# Mutational analysis of a nanobody designed against SufU

The target was SufU, a zinc-dependent sulfurtransferase from Bacillus subtilis. The modelled site combined its N-terminal segment and adjoining helix with an acidic region further along the chain.

Target sequence: MSFNANLDTLYRQVIMDHYKNPRNKGVLNDSIVVDMNNPTCGDRIRLTMKLDGDIVEDAKFEGEGCSISMASASMMTQAIKGKDIETALSMSKIFSDMMQGKEYDDSIDLGDIEALQGVSKFPARIKCATLSWKALEKGVAKEEGGN

Starting nanobody (VHH): EVQLVESGGGLVKPGGSLRLSCAASGFELKSYHAAWFRQAPGKEREFVSAIGLGGGSIYADSVKGRFTISRDNAKNSLYLQMNSLRAEDTAVYYCAAVDDRESLLSLLYNPAYWGQGTLVTVSS

The predicted pose of the binder on its target:
């Protein structure tokens, strides 16, 4: 499929859509709970997740922060729902590489997360974009450690 | 059966306006990301506008400020209001959709459903 390739403009509009119309905003009961904050920019997030075996059954977030951190949380929760934990963590690794400006594995469909690739040009915003992903990693670590 | 049927195309003078409609059947449009694409003679199909489930609108640079996408869930229909039309807007316009499990960007790359198109000609 071919289309007009001015992706930077479309990516920015996708980011703003996730900021203004967040997916999965809320709190899950009886769930894995992770609170994270970025003291540099004042962003904070609460991630709540339910797992069904190795599958992320549901994920929701609440918090306050810049448009990048909130949009990233919206995109992350949308992408990981229904995925196994290994795939979700692979997405986190790919996103980390993307933020560092490294080549990354494009065989995994990142969905709308692709729209954040330009954030790598703004070091002050990288921590905003990664906050929700750090919450995911912490939440998975809690579950693995709690035999 | 899932169907998308466009209507409202026609001949219009430069500077004029036209409103396209896309009637959906076999599914509820409120549960889908939806978009308009267009294809001019001899050119590749290009993205025009999209509307997500949350109501957010996305536009190609070439139409931003002149075109408005909207959705009427009660009529199960998608619309494209086209103002200040130019000769380069001449194209077959297509409606497209993906379900709510898909990303907005998947609408750009791989829409699940397509209409058959409606012709818009902008000419003196």
């Amino acid at each position: 499929m071919s289309f007009n390739a001015n992706l930077d403009t479309l990516y920015r509009q996708v980011i703003m859509d996730h900021y203004k119309n967040p997916r999965n905003k809320g709190v899950l009961n009886d769930s894995i709970v992770v609170d994270m904050n970025n003291p540099t920019c004042g962003d904070r997030i609460r991630l709540t997740m339910k797992l069904d075996g190795d599958i992320v059954e549901d994920a929701k977030f609440e918090g306050e922060g810049c448009s990048i951190s909130m949009a990233s949380a919206s995109m992350m929760t949308q992408a990981i729902k229904g995925k196994d934990i290994e795939t979700a963590l692979s997405m986190s690794k790919i996103f980390s590489d993307m933020m560092q400006g490294k080549e990354y594995d494009d065989s995994i469909d990142l969905g709308d997360i692709e729209a954040l690739q330009g954030v790598s040009k703004f070091p002050a915003r990288i921590k905003c974009a990664t906050l929700s992903w750090k919450a995911l990693e912490k939440g998975v670590a809690k579950e693995e450690g709690g035999n | 059966e899932v169907q998308l049927v466009e209507s409202g195309g026609g001949l219009v003078k430069p500077g004029g306006s036209l409103r396209l409609s896309c009637a959906a059947s076999g599914f509820e449009l409120k549960s889908y990301h939806a978009a308009w694409f267009r294809q001019a003679p001899g050119k590749e199909r290009e993205f025009v506008s999209a509307i997500g489930l949350g109501g957010g609108s996305i536009y190609a640079d070439s139409v931003k400020g002149r075109f408005t996408i909207s959705r009427d869930n009660a009529k199960n229909s998608l619309y494209l209001q086209m103002n200040s039309l130019r000769a380069e807007d001449t194209a077959v316009y297509y409606c497209a959709a993906v379900d709510d499990r898909e990303s907005l960007l998947s609408l750009l790359y791989n829409p699940a459903y397509w209409g058959q198109g409606t012709l818009v000609t902008v000419s003196s």

All structures and binding effects were predicted by computation, and none was measured. Numbering is sequential along each chain, without an antibody scheme. Residues belong to the nanobody unless marked as SufU or target residues.

In the starting model, CDR3 residues Leu104 and Leu105 formed backbone hydrogen bonds to SufU Asp112, while Leu108 and framework Phe47 lay against SufU Leu10. CDR2 met target Gln13, and framework Asp61 hydrogen-bonded to target Asn6 and Thr9. Each variant was compared with its parent sequence, the best design up to that point.

## Gly56Thr, Ile58Leu and Tyr109Arg

Gly56Thr, Ile58Leu and Tyr109Arg together reduced predicted binding and were discarded. In CDR2, Thr56 gained hydrogen bonds to SufU Asp17 and Asn21, and Leu58 still rested on SufU Gln13. In CDR3, Arg109 formed a salt bridge with target Glu114 and a hydrogen bond to target Tyr11, but lost the tyrosine's packing against target Phe3. The new polar contacts may not have repaid that loss or the loss of glycine's flexibility.

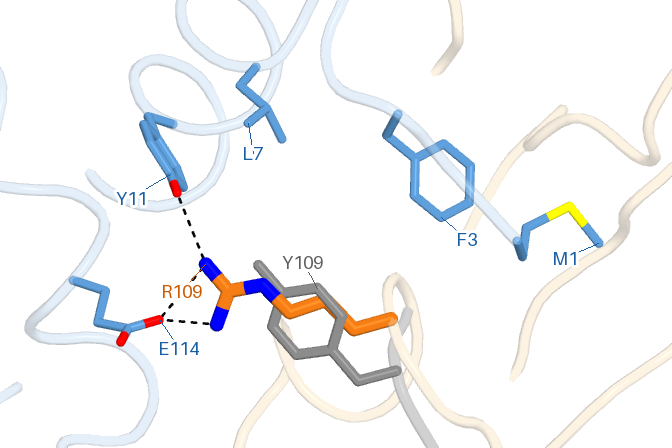
Tyr109Arg, with the old side chain gray, the new one orange, and SufU Met1, Phe3, Leu7, Tyr11 and Glu114 blue. Only one of the repeated predictions is pictured each time, with dashes for its possible hydrogen bonds; the text counts only contacts that most of the models share.

## Glu102Ile and Ser103Gly

The variant with Glu102Ile and Ser103Gly slightly underperformed in silico and was not retained. Glu102 had only grazed SufU Gln78, and isoleucine found no stable partner. Gly103 gave up the serine's packing against target Gly111 and Asp112. The pose shifted and Tyr109 left target Phe3, so reduced CDR3 packing may explain the small decline.

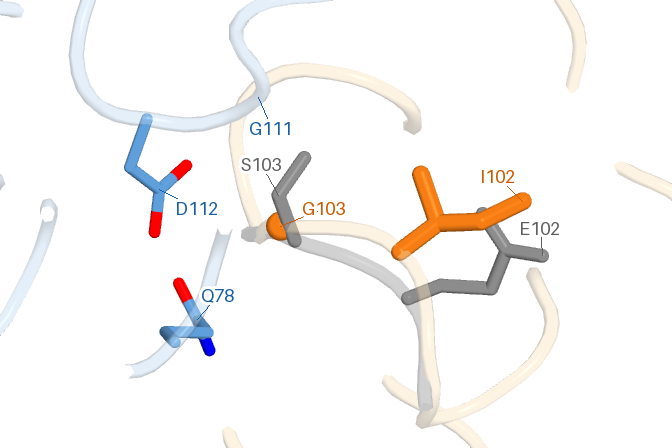
Ser103Gly and Glu102Ile beside SufU Gln78, Gly111 and Asp112.

## Ile58Leu, Leu104Ile and Tyr109Arg

With Ile58Leu, Leu104Ile and Tyr109Arg, predicted binding was essentially unchanged, and the parent sequence stood. In a shifted pose, Leu58 additionally reached SufU Leu10, and position 104 moved from target Asp17 to Val14, a more natural partner for an aliphatic side chain. Arg109 again traded aromatic packing for a salt bridge with target Glu114, while Tyr59 lost its backbone hydrogen bond to target Gln13. Gains and losses apparently balanced.

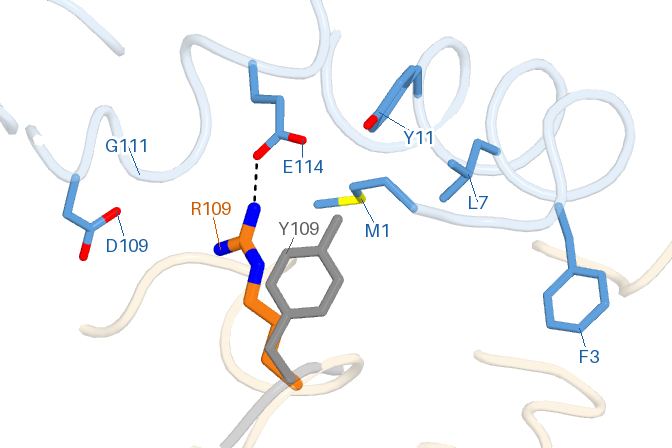
Tyr109Arg among SufU residues including Phe3, Tyr11, Asp109 and Glu114.

## Gly54Ser, Leu108Met and Asn110Val

Gly54Ser, Leu108Met and Asn110Val were predicted to impair binding severely and were dropped. In the parent, Leu108 packed against SufU Leu10, whereas Gly54 and Asn110 only brushed target Asn21 and Met1, respectively. The variant could not be placed reliably on the target, so contacts could not identify the cause.

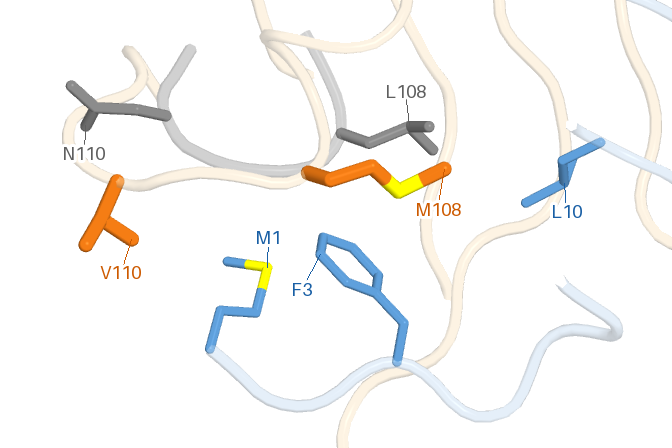
Leu108Met and Asn110Val with SufU Met1, Phe3 and Leu10.

## Ser57Leu, Ser103Tyr and Leu104His

Combining Ser57Leu, Ser103Tyr and Leu104His greatly reduced predicted binding, and the parent was kept. Ser57 had lightly touched SufU Gln13, while Ser103 had lain against target Gly111 and Asp112, and Leu104 against target Asp17. Adjacent rings may have been hard to accommodate in CDR3, but no dependable model of the complex emerged to support this.

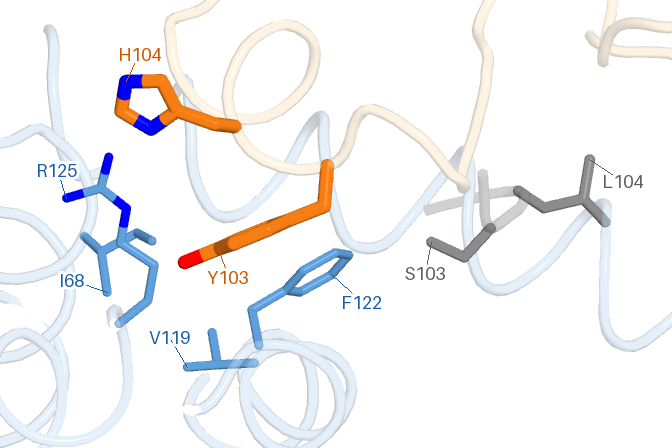
Ser103Tyr and Leu104His, with the old binder superimposed on the new pose, near SufU Ile68, Val119, Phe122 and Arg125.

## Ser103Gly and Tyr109Arg

Pairing Ser103Gly with Tyr109Arg improved predicted binding, and this variant became the parent sequence. Arg109 gave up packing against SufU Phe3 but formed salt bridges with target Asp109 and Glu114 and a hydrogen bond to the backbone of target Gly111. Gly103 retained only marginal contact.

Arginine's positive, hydrogen-donating group suits this acidic region, and removing the serine side chain may have helped CDR3 settle against it. Both mutations had appeared in other combinations without benefit, so neither could be credited alone.

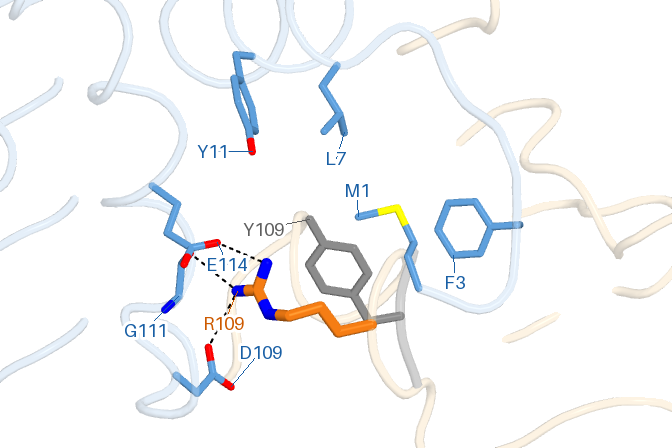
Tyr109Arg with SufU residues including Phe3, Asp109, Gly111 and Glu114.

## Ile58Met, Tyr59Ser and Leu104Arg

Ile58Met, Tyr59Ser and Leu104Arg were predicted to boost binding slightly and were carried forward. Position 58 moved from SufU Gln13 and Val14 to SufU Phe3, Ala5, Asn6 and Leu10, while position 59 lost its backbone hydrogen bond to target Gln13. Arg104 kept the backbone bond to target Asp112, packed along target Leu10 and Val14, and hydrogen-bonded to target Gln13, as suits a long side chain with a polar tip.

The pose also shifted, bringing framework Phe37 and Arg45 onto SufU Met1 and Glu44 onto SufU Ser2. Contacts lost by Phe47 and Asp61 may have limited the gain.

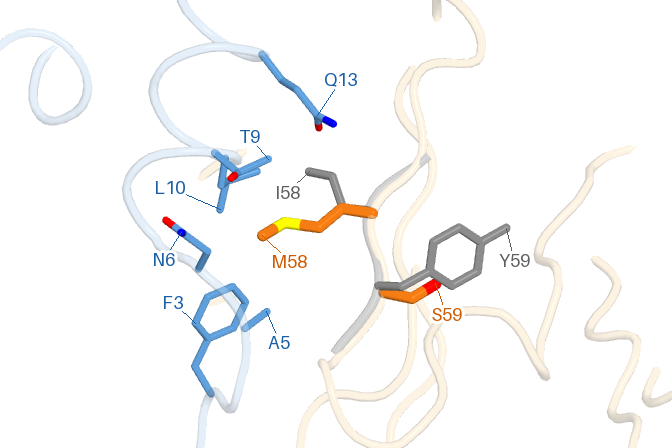
Ile58Met and Tyr59Ser, with the old binder overlaid on the new pose, beside SufU Phe3, Ala5, Asn6, Thr9, Leu10 and Gln13.

## Glu102Ile, Arg104Ile and Leu107Ile

The set Glu102Ile, Arg104Ile and Leu107Ile was predicted to be deleterious and was rejected. Ile102 gained packing against SufU Ala79, Asp109, Leu110 and Gly111, and position 107 remained out of contact. Ile104 kept only the backbone bond to target Asp112, and a shift in pose removed framework packing on target Met1 and Ser2. Together, these losses may have outweighed the new packing.

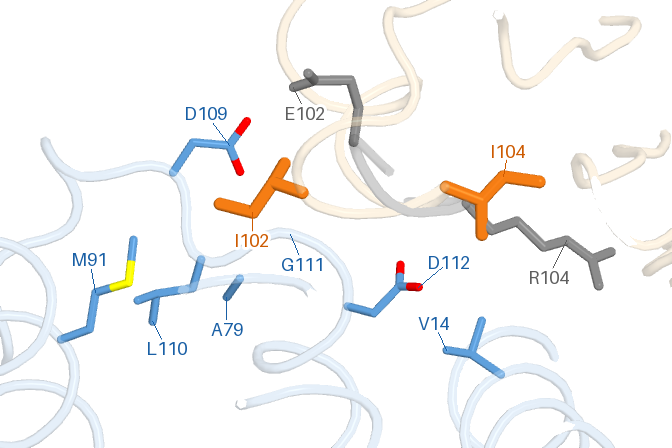
Glu102Ile and Arg104Ile with SufU residues including Val14, Ala79, Leu110 and Asp112.

## Asp100Pro, Glu102Ile and Leu107Ile

Asp100Pro, Glu102Ile and Leu107Ile were predicted to diminish binding sharply, leaving the parent in place. No reliable pose was obtained. Of the replaced CDR3 residues, only Asp100 had been firmly engaged, through a salt bridge with SufU Arg23 and a backbone hydrogen bond to SufU Gln78. Proline restricts the backbone and lacks an amide hydrogen, so it may have distorted the loop.

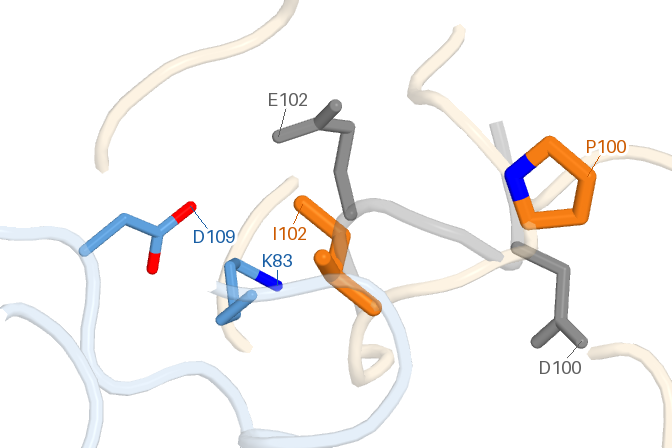
Asp100Pro and Glu102Ile, with the old binder superimposed on the new pose, near SufU Lys83 and Asp109.

## Gly54Leu and Arg101Glu

The Gly54Leu and Arg101Glu variant underperformed in silico and was set aside. Leu54 packed against SufU Asp17, Lys20 and Asn21, where glycine had made no lasting contact. Covering this polar surface with a hydrophobic group may have been unfavorable. Position 101 stayed peripheral, but Asp100 came near the like-charged target Asp17, and Met58 lost contact with target Ala5.

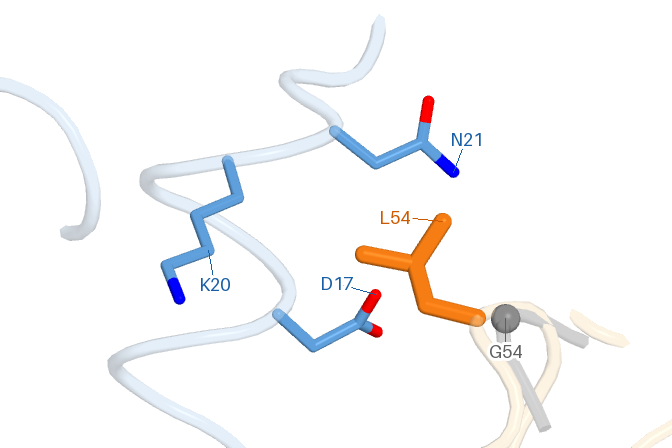
Gly54Leu beside SufU Asp17, Lys20 and Asn21.

## Gly103Tyr, Arg104Thr and Leu108Phe

With Gly103Tyr, Arg104Thr and Leu108Phe, predicted binding was reduced, and none was kept. Tyr103 added packing against SufU Gln78, Gly111 and Asp112. Thr104 hydrogen-bonded to target Asp17, Arg23 and Asp112 but no longer reached target Leu10 or Gln13. Phe108 held target Leu10 and lost target Phe3. The bulkier residues may have driven the accompanying shift in pose, which removed framework packing on the target's N-terminus.

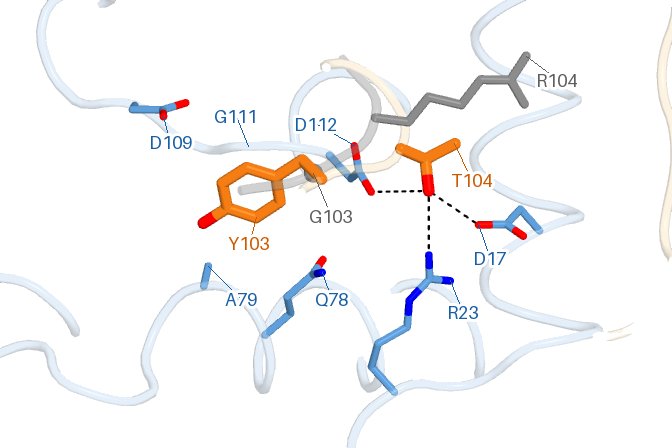
Arg104Thr and Gly103Tyr among SufU residues including Asp17, Arg23, Gln78 and Asp112.

## Ser59Tyr and Glu102Ile

Ser59Tyr with Glu102Ile was predicted to be about neutral, so the parent sequence remained. Both positions were marginal before and after, with 59 near SufU Ala5 and 102 near SufU Gly111, consistent with the lack of effect. Glu44 and Arg45 lost some packing on the target's N-terminus without evident net cost.

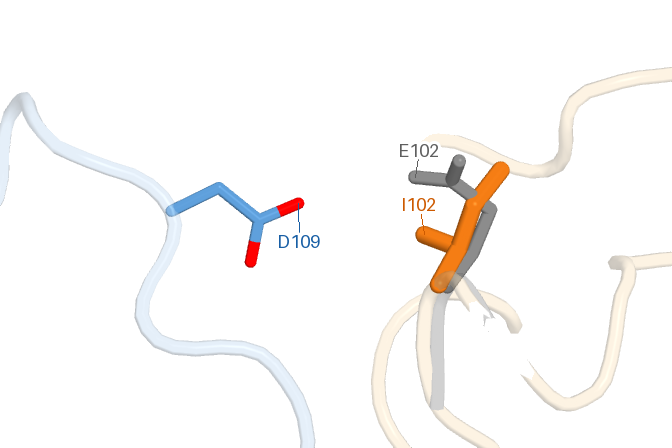
Glu102Ile next to SufU Asp109.

## Met58Leu, Asp100Asn and Arg104Leu

Met58Leu, Asp100Asn and Arg104Leu left predicted binding roughly unchanged and were not adopted. Leu58 packed only against SufU Leu10 and Gln13. Asn100 lost the salt bridge to target Arg23 and Leu104 lost the arginine's side-chain contacts, but both kept their backbone hydrogen bonds. The shifted pose also shed framework packing on target Met1 and Ser2. New contacts, including Leu53 with target Arg23 and Asp61 with target Asn6, may have compensated.

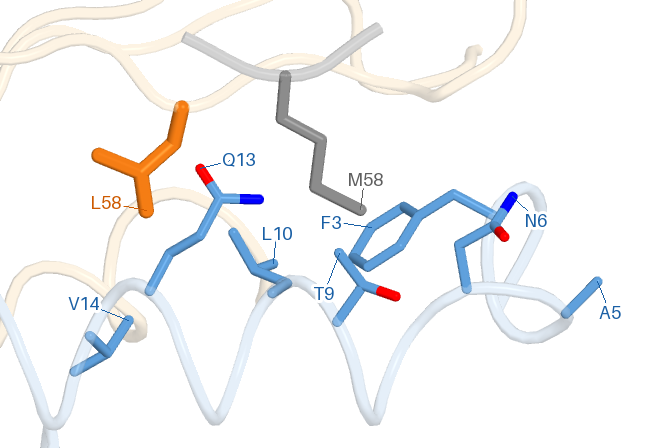
Met58Leu with SufU residues including Phe3, Ala5, Leu10 and Gln13.

## Ser57Thr, Met58Leu and Ser59Tyr

The CDR2 variant Ser57Thr, Met58Leu and Ser59Tyr outperformed the parent in silico and replaced it. Leu58 preserved packing against SufU Phe3, Ala5 and Leu10, exchanging target Asn6 for Thr9. Thr57 kept the backbone hydrogen bond to target Gln13, and Tyr59 stayed peripheral. The less flexible, branched side chains at 57 and 58 may have steadied this segment, although the small contact changes did not single out a cause.

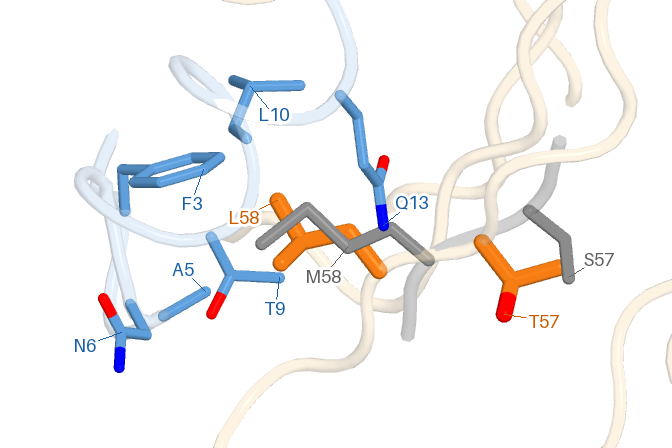
Met58Leu and Ser57Thr beside SufU Phe3, Ala5, Asn6, Thr9, Leu10 and Gln13.

## Glu28Thr and Arg101Glu

Glu28Thr and Arg101Glu were together predicted to be essentially neutral and were not carried forward. Position 28, in CDR1, had no stable target contact, and position 101 only skimmed SufU Gln78 with either charge. Elsewhere, Arg109 lost its salt bridge to target Asp109, while Pro111 gained packing on target Met1. The tolerance of Arg101Glu here suggested that Gly54Leu had been the greater liability in their earlier pairing.

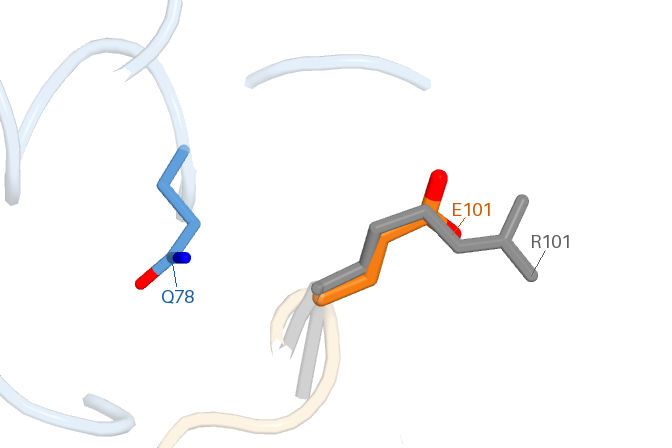
Arg101Glu near SufU Gln78.

## Gly54Leu and Gly56Thr

Gly54Leu with Gly56Thr was predicted to be strongly deleterious and was discarded. Leu54 packed against SufU Asn21 and Thr56 against SufU Gln13, where the glycines had made little contact. Phe37 and Glu44 lost their packing on target Met1, and hydrogen bonding to target Ser2 rearranged. These changes did not explain so large a decline, and CDR2 may need the backbone freedom of glycine.

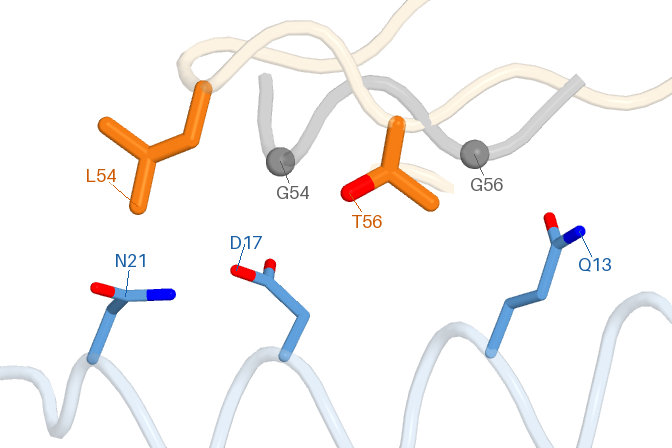
Gly54Leu and Gly56Thr with SufU Gln13, Asp17 and Asn21.

## Final design

The best design was the Ser57Thr, Met58Leu and Ser59Tyr variant. Relative to the start, it carried Ser57Thr, Ile58Leu, Ser103Gly, Leu104Arg and Tyr109Arg, with Tyr59 restored. Its predicted binding was greatly improved, and its interface was modelled with moderate confidence.

Final sequence: EVQLVESGGGLVKPGGSLRLSCAASGFELKSYHAAWFRQAPGKEREFVSAIGLGGGTLYADSVKGRFTISRDNAKNSLYLQMNSLRAEDTAVYYCAAVDDREGRLSLLRNPAYWGQGTLVTVSS

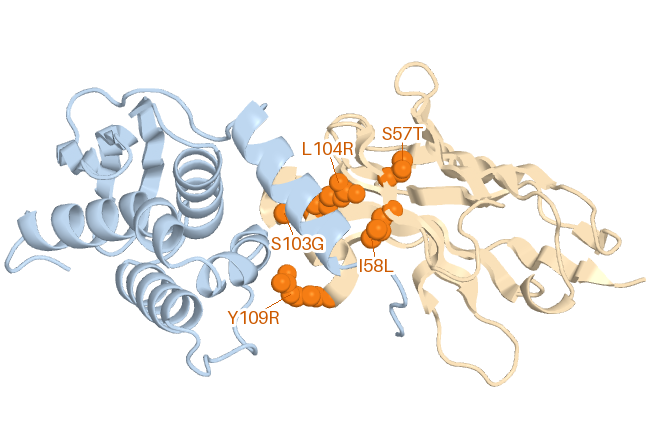
The final complex, with SufU pale blue, the nanobody pale orange, and side chains that differ from the start as orange spheres.

## What the predictions favor against SufU

The predictions favored aliphatic side chains over the target's hydrophobic N-terminal surface: Leu58 and Leu108 on SufU Phe3 and Leu10, and Leu105 on SufU Leu10, Tyr11 and Val14. Framework Phe37, Glu44, Arg45, Phe47, Asp61 and Trp114 extended the interface along the target's first residues through packing and backbone hydrogen bonds.

At the acidic region, the favored combination was Gly103 with Arg109, which paired with SufU Asp109 and Glu114. Backbone hydrogen bonds tied positions 104 and 105 to SufU Asp112, position 100 to SufU Gln78, and position 57 to SufU Gln13. Arg104 and Asp100 added side-chain contacts, although leucine and asparagine were tolerated there in one combination.

The predictions disfavored variants that replaced Gly54, Gly56 or Leu108, or introduced Tyr103 or Pro100, though each was tested only alongside other mutations. Added contacts were a poor guide by themselves, since larger side chains in place of the loop glycines repeatedly touched more of SufU while predicted binding fell.